# Designing a minibinder for cytochrome c

How does a binder grip a surface that is part oily and part polar? This site on cytochrome c from Pseudomonadota mixes alanines, valines and a tyrosine with amide and charged side chains. Covering the nonpolar groups means displacing water without leaving their polar neighbours short of partners.

Target sequence: MRATPTKPILALTLASLLGACAHPGRHEQEAAGFVPGLGEIMAQTATRHAKLWFAGQAQNWALAAYEVDELHEGIEDAGKYHPTHKDIRQPIPDLLAQYLDQPLAALDQAVKTKNQQAFIANYDKLTAACNACHQATEFGFNVVVRPSFNPFANQAF

The starting binder has 75 residues and meets the site with two helices: QQQLEEAEREMEERRRRFMENFPDFFDDLMKALAKSSGSGSGISSKAKEKIKKAFEDAFEQQMEAEMEQAERAMQ

The predicted pose of the binder on its target:
């Protein structure tokens, strides 16, 4: 590396270097090691699914709405960061939309209208949707259920 | 014994409600999927039947798992 043309090329090389440092691909490379696995996203989603049940049973509709929003974000992240997984033939975002979009929207509506009977019914439909996607992808050993007890000693509902 | 019988009745009632509401739920699901496809071509009859069966099987599996958990909790 020779600094022979110092005046205009130095300014050009400084701009090129700054442009290279701000390249969007660098952010993508640096973030690649921090992308959570699909299993980690699903584990967080399972926590939100469980908290949602207790929030709805307590008729804490503000907390229930928050948990529905967090479920939506987890499902979006699963499809965004894991468009393929193992030997699953269909794209993950397509599977998630096929099984989960309508049940999530219906549950969101039940929460917004503060309708506990609709909440309970749509919670069962959402749970069935989780399990249906697991069965359709040969992951049927993953069975999601309505919580049988409250494991959250540090959450008020 | 009575706790197990009560749990069985509750599971039967949940199964009945789910099955009664399932045709309307499945119709809503298929309508939403047709809109999201963007082309209007929708999903094939074979794909619709696969999704329908997956939901039916998944709900039965869920009910079995919850009943087994209830039985263990009462042991």
């Amino acid at each position: 590396m020779r600094a022979t043309p110092t005046k205009p090329i130095l300014a050009l090389t400084l701009a090129s270097l700054l442009g290279a440092c701000a390249h969007p691909g660098r952010h993508e490379q640096e973030a690649a090691g921090f992308v959570p696995g699909l299993g980690e996203i699903m584990a967080q989603t399972a926590t939100r699914h469980a908290k949602l049940w207790f929030a709805g049973q307590a008729q804490n509709w503000a907390l229930a709405a928050y948990e529905v929003d967090e479920l939506h974000e987890g499902i979006e992240d699963a499809g965004k960061y894991h468009p393929t997984h193992k030997d699953i033939r269909q794209p993950i975002p397509d599977l998630l939309a096929q099984y989960l979009d309508q049940p999530l929207a219906a549950l969101d509506q039940a929460v917004k209208t503060k309708n506990q009977q609709a909440f309970i019914a749509n919670y069962d439909k959402l749970t069935a949707a989780c399990n249906a996607c697991h069965q359709a992808t040969e992951f049927g050993f993953n069975v999601v259920v309505r919580p049988s007890f409250n494991p959250f000693a540090n959450q008020a509902f | 014994q009575q706790q197990l019988e009560e749990a069985e009745r509750e599971m039967e009632e949940r199964r009945r409600r789910f099955m009664e509401n399932f045709p309307d739920f499945f119709d809503d699901l298929m309508k939403a999927l047709a809109k999201s496809s963007g082309s209007g071509s929708g999903i094939s009859s074979k794909a619709k039947e696969k999704i329908k069966k997956a939901f039916e099987d998944a709900f039965e599996q869920q009910m079995e798992a919850e009943m087994e958990q209830a039985e263990r909790a009462m042991q």

Every structure and effect here comes from comparing computed models, and none is measured. Substitutions are always in the binder. Each design is made from, and compared with, the best one so far, called the reference.

## N to E at position 21

Compared with the starting design, does N to E at position 21 improve predicted binding?

Yes, predicted binding improves. On the first helix, N21 only grazes the target's K125, whereas E21 forms a salt bridge with it, a plausible source of the gain. Elsewhere, binder E10 pairs with target R146 and binder R17 reaches target Q117 and A121, while binder Q62 loses a hydrogen bond to the target's backbone. This design becomes the reference.

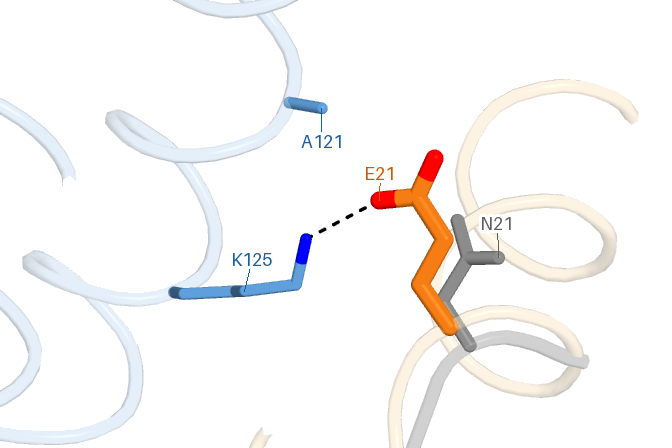
N to E at position 21, with the old side chain in gray, the new one in orange and the target's A121 and K125 in blue. Dashes in these pictures mark polar contacts in a single prediction; the text follows the consensus of the predictions, so the two can differ.

## I to M at position 51

Is modelled binding better after I to M at position 51, or not?

Not better; the prediction is about the same. I51, on the second helix, rests against the target's Y99. Methionine keeps that contact and adds Q98, apparently an even exchange of hydrophobic side chains. I51 stays.

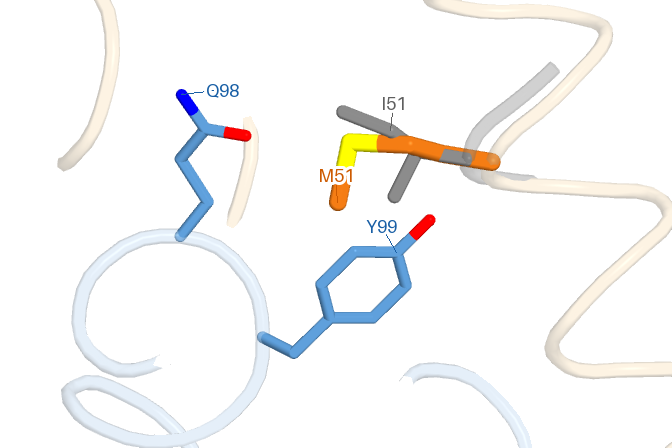
I to M at position 51, with target Q98 and Y99.

## Q to R at position 61

Is the design with Q to R at position 61 predicted to bind less well than the reference?

No, comparable binding is predicted. Q61 hydrogen-bonds to the target's Q135 and the backbone of G140. Arginine loses both bonds but still lies against target V143, and binder Q62 gains contact with target V145. The bonds may add little, or their loss may be offset. Q61 stays.

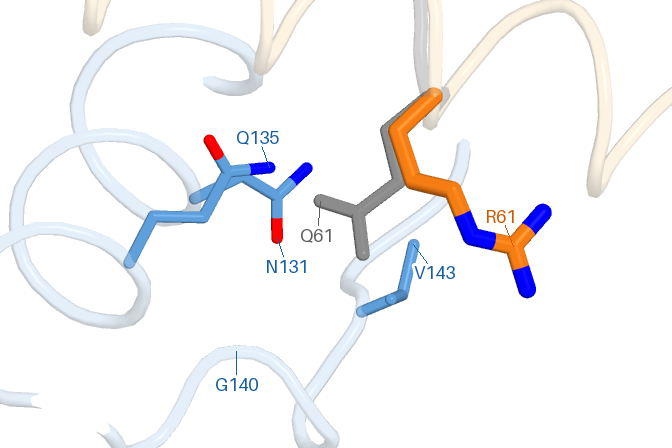
Q to R at position 61, with target N131, Q135, G140 and V143.

## L to T at 29, I to T at 51, A to H at 58

Are L to T at position 29, I to T at 51 and A to H at 58 predicted to make a stronger binder, a weaker one, or neither?

A far weaker one is predicted, with no reliable placement on the target. In the reference, L29 meets target Q102, I51 meets Y99, and A58 sits against A128, N131 and A132. Threonines offer less nonpolar surface and histidine may crowd the target's helix, but the effects cannot be separated. None is kept.

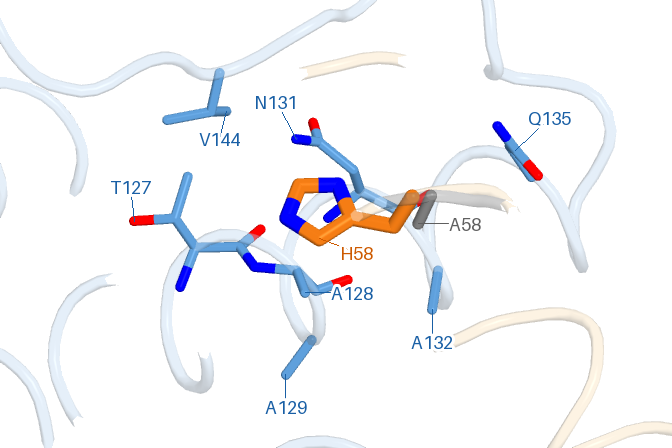
A to H at position 58, laid onto the reference pose, with target A128, N131, A132 and their neighbours.

## F to L at position 25

Would F to L at position 25 hurt the binder's modelled grip?

No, predicted binding holds steady. Leucine keeps the phenylalanine's contacts with target P103 and K125 and adds Q102, so an aromatic ring seems unnecessary here. The reference retains F25.

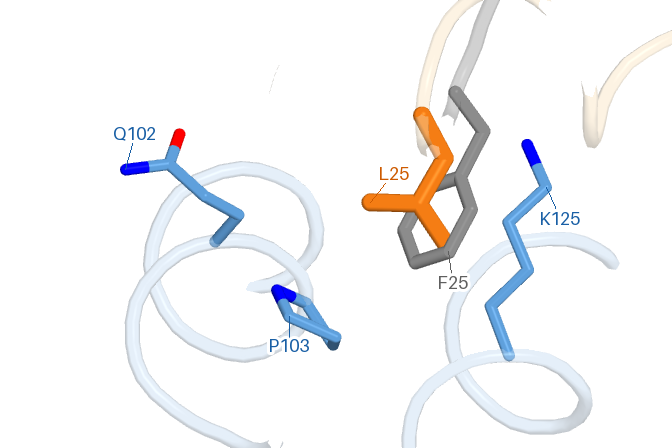
F to L at position 25, with target Q102, P103 and K125.

## R to W at position 17

Does R to W at position 17 improve on the reference?

No, predicted binding declines sharply. R17 hydrogen-bonds to the backbone of target Q117 and lies against A121. Tryptophan keeps only the A121 contact, and neighbouring binder F18 comes away from target K125 and A128. Binder Q62 regains its bond to the target's backbone, but the rigid ring probably disturbs the first helix's fit. R17 stays.

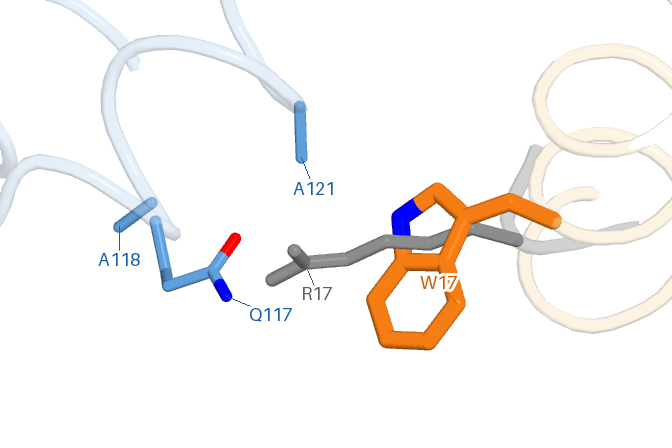
R to W at position 17, with target Q117, A118 and A121.

## F to L at 55, A to G at 58, Q to M at 62

Is computed binding better after F to L at position 55, A to G at 58 and Q to M at 62?

Better, yes, in the prediction. L55 keeps target A129 and A132 but gives up Y99 and A128. G58 trades alanine's contacts for a backbone hydrogen bond to target N131. Where Q62 touches only target T127, M62 also spans D124, A128 and V145.

Smaller residues may let the second helix settle closer while flexible methionine covers nonpolar surface, though no single substitution can be credited. All three join E21 in the new reference.

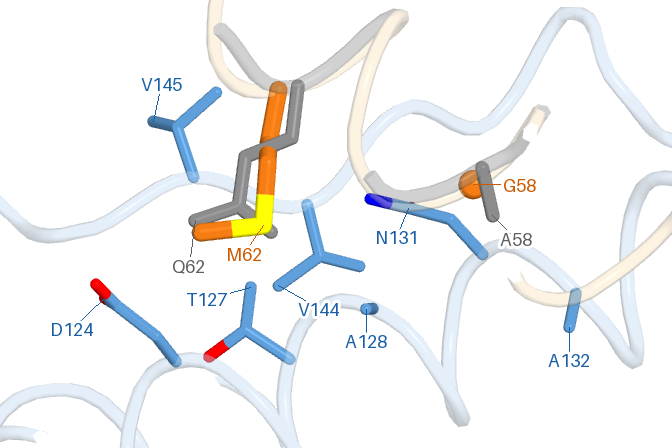
Q to M at position 62 and A to G at 58, with target D124, T127, A128, N131, A132, V144 and V145.

## D to N at position 57

Should D to N at position 57 be expected to weaken binding?

No, similar binding is expected. Both side chains merely brush the target's Q135, so the charge at this peripheral position probably matters little. D57 stays.

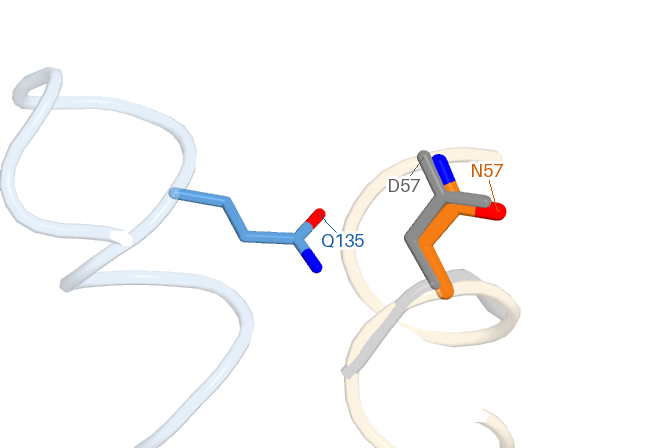
D to N at position 57, with target Q135.

## L to I at 29 and 33, I to M at 51

Stronger, weaker or unchanged: where do L to I at positions 29 and 33 and I to M at 51 leave predicted binding?

Essentially unchanged, by prediction. Position 29 still meets target Q102 and P103, 33 meets Q98, and 51 meets Q98 and Y99. Binder A32 and A54 lose touch with target Q102 and Y99, respectively. This patch seems to accept different hydrophobic shapes, and the reference stands.

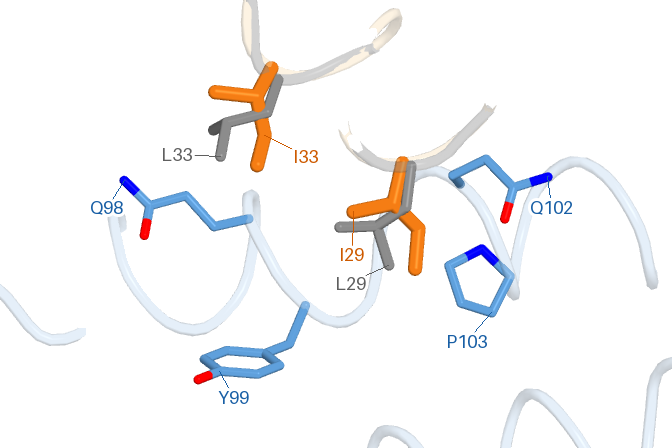
L to I at positions 29 and 33, with target Q98, Y99, Q102 and P103.

## A to R at 32, G to P at 58, M to K at 62

Would A to R at position 32, G to P at 58 and M to K at 62 be expected to loosen the grip?

Yes, greatly, according to the model, which finds no dependable binding arrangement. Arginine adds bulk where A32 meets target Q102. Proline alters the backbone that bonds to target N131, and lysine brings charge to methionine's largely nonpolar seat. Any could contribute, and all are dropped.

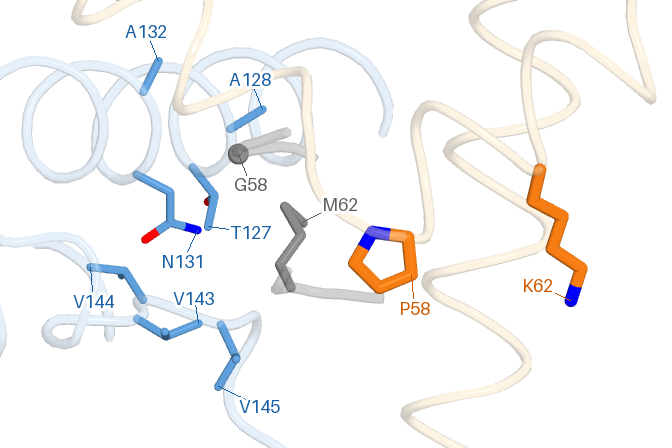
M to K at position 62 and G to P at 58, laid onto the reference pose, with target T127, A128, N131, A132 and V143 to V145.

## A to T at 32, I to N at 51, E to D at 66

Does modelled binding improve with A to T at position 32, I to N at 51 and E to D at 66?

No, predicted binding falls a long way. T32 hardly reaches target Q102, and N51 replaces isoleucine's contacts with target Q98 and Y99 by a hydrogen bond to Y99. The shorter D66 loses glutamate's bond to the backbone of target R146 and only skims it and V145. The new bond seems poor compensation for these combined losses. None is carried forward.

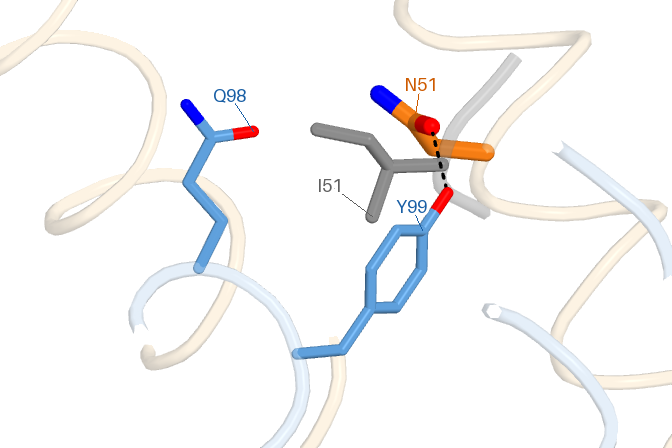
I to N at position 51, with target Q98 and Y99.

## F to L at 25, Q to N at 61, E to F at 66

Is computed binding better after F to L at position 25, Q to N at 61 and E to F at 66, or not?

Not; it is predicted to be much worse, and the binder's placement is uncertain. L25 is tolerated alone in the earlier reference, which points toward the other two. Asparagine may fall short of target Q135 and G140, and phenylalanine cannot make E66's side-chain hydrogen bond to the backbone of target R146. The reference stands.

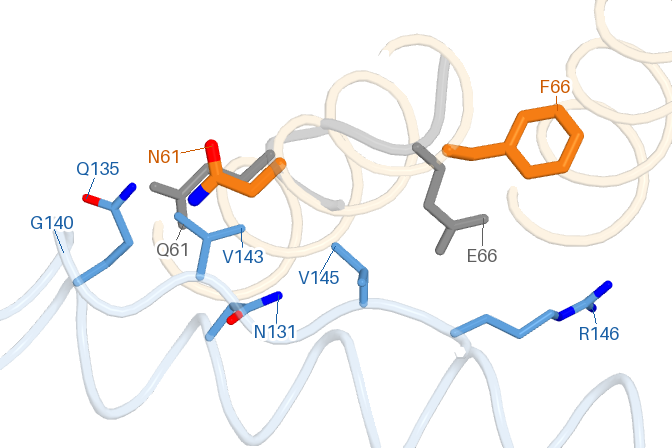
Q to N at position 61 and E to F at 66, laid onto the reference pose, with target N131, Q135, G140, V143, V145 and R146.

## L to I at position 33

Would L to I at position 33 alone be expected to reduce binding?

No, about equal binding is expected. Either isomer rests against target Q98, which suggests that the branching matters little. L33 stays.

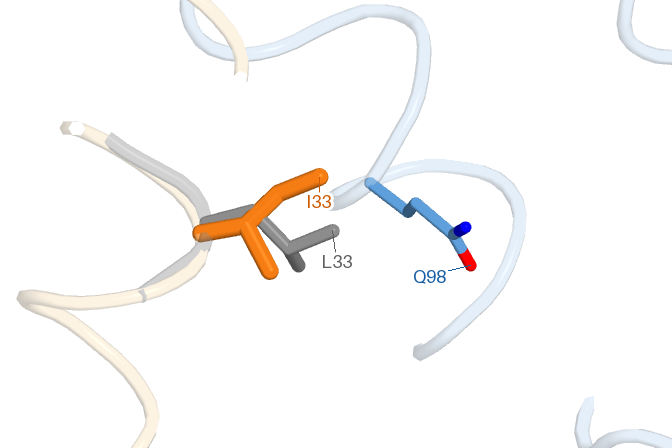
L to I at position 33, with target Q98.

## A to V at position 65

Is A to V at position 65 predicted to give a stronger binder, a weaker one, or no change?

No real change is predicted. A65 scarcely reaches target V143 and V145, and valine makes fuller contact with both. The contacts do not explain why this brings no gain. A65 stays.

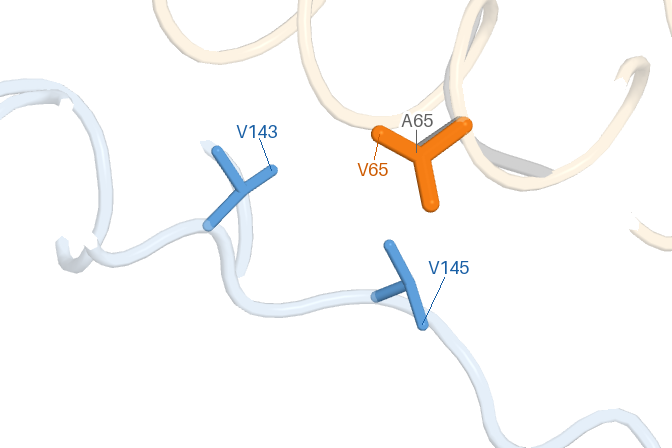
A to V at position 65, with target V143 and V145.

## G to P at position 58

Would G to P at position 58, on its own, hurt the modelled grip?

Yes, predicted binding weakens severely, and no trustworthy complex emerges. G58's backbone hydrogen-bonds to target N131. Proline lacks a backbone NH, adds a ring where space is tight and tends to kink helices, any of which might explain the loss. It could also suffice to account for the earlier triple containing it. G58 stays.

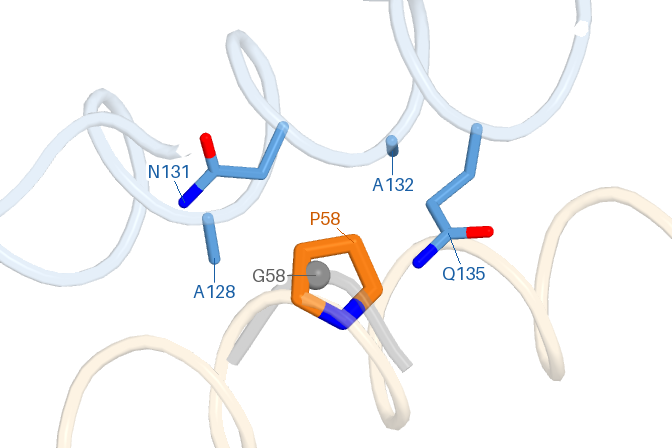
G to P at position 58, laid onto the reference pose, with target A128, N131, A132 and Q135.

## F to D at position 25

Against the reference, does F to D at position 25 improve computed binding?

No, predicted binding is on a par. Aspartate gives up target P103 but forms a salt bridge with K125 and a backbone hydrogen bond to Q102. Nearby, binder D28, L29 and A32 lose contacts, though L29 gains its own backbone bond to target Q102. Polar gains seem to balance the lost nonpolar contact. F25 stays.

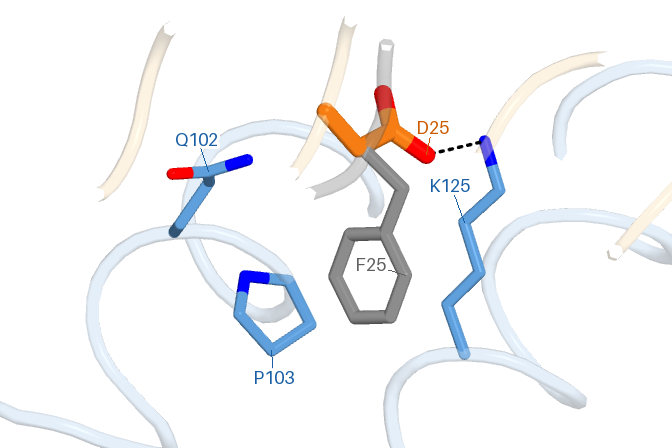
F to D at position 25, with target Q102, P103 and K125.

## A to K at 32, L to D at 55, Q to R at 61

Is modelled binding better after A to K at position 32, L to D at 55 and Q to R at 61?

No, it is predicted to be far worse, with no credible docked arrangement. Aspartate would bury a charge where L55 covers target A129 and A132, and lysine may crowd target Q102. R61 alone is neutral in an earlier reference, making the other two likelier causes. All are discarded.

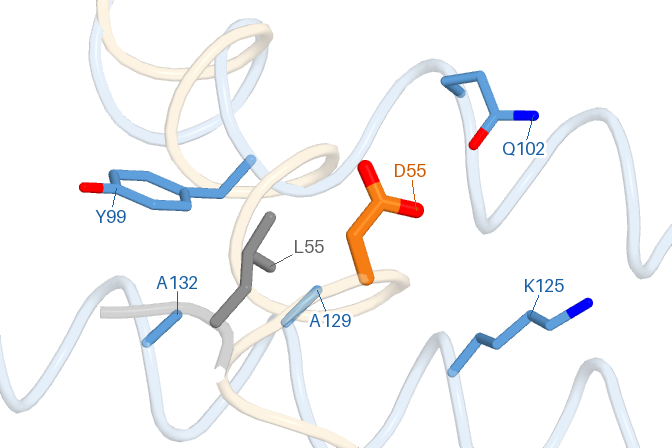
L to D at position 55, laid onto the reference pose, with target Y99, Q102, K125, A129 and A132.

## The best design

Which design comes out ahead?

It carries N to E at position 21, F to L at 55, A to G at 58 and Q to M at 62. Its interface is confidently modelled, and its predicted binding is far better than the starting design's.

Final sequence: QQQLEEAEREMEERRRRFMEEFPDFFDDLMKALAKSSGSGSGISSKAKEKIKKALEDGFEQMMEAEMEQAERAMQ

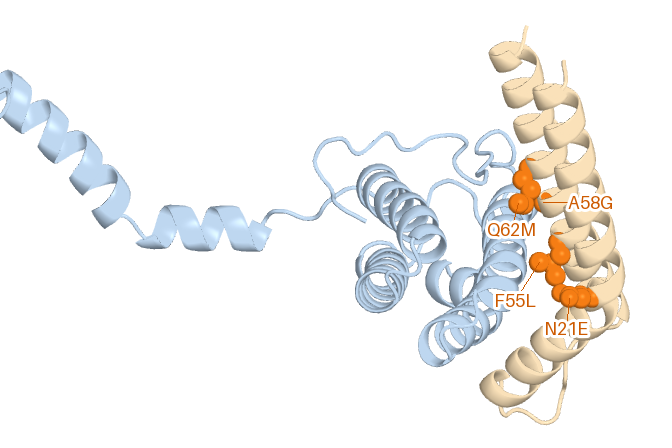
The final complex, with the target in pale blue, the binder in pale orange and the side chains that differ from the start as orange spheres.

## What does this target want from a binder?

The predictions favor a close, mostly nonpolar fit against the target's helix from T127 to A132. Binder L55, G58 and M62 provide it as a set, alongside F59. Position 58 appears to need a very small residue and rejects proline.

On the first helix, they favor E21 opposite target K125 and R17 reaching the backbone of target Q117. Binder E10 and R14 add salt bridges to target R146 and D124, though neither is tested by substitution. At the target's loop, E66 looks worth keeping for its reach to the R146 backbone, on the evidence of combined substitutions only.

Binder positions 29, 33 and 51 accept similar hydrophobic residues over target Q98 to P103, and 25, 57, 61 and 65 tolerate the single substitutions tried. Besides proline at 58, the predictions argue against tryptophan at 17. Less certainly, since these appear only in combinations, they disfavor larger residues at 32, histidine at 58, small polar residues at 29 or 51, and charge at 55 or 62.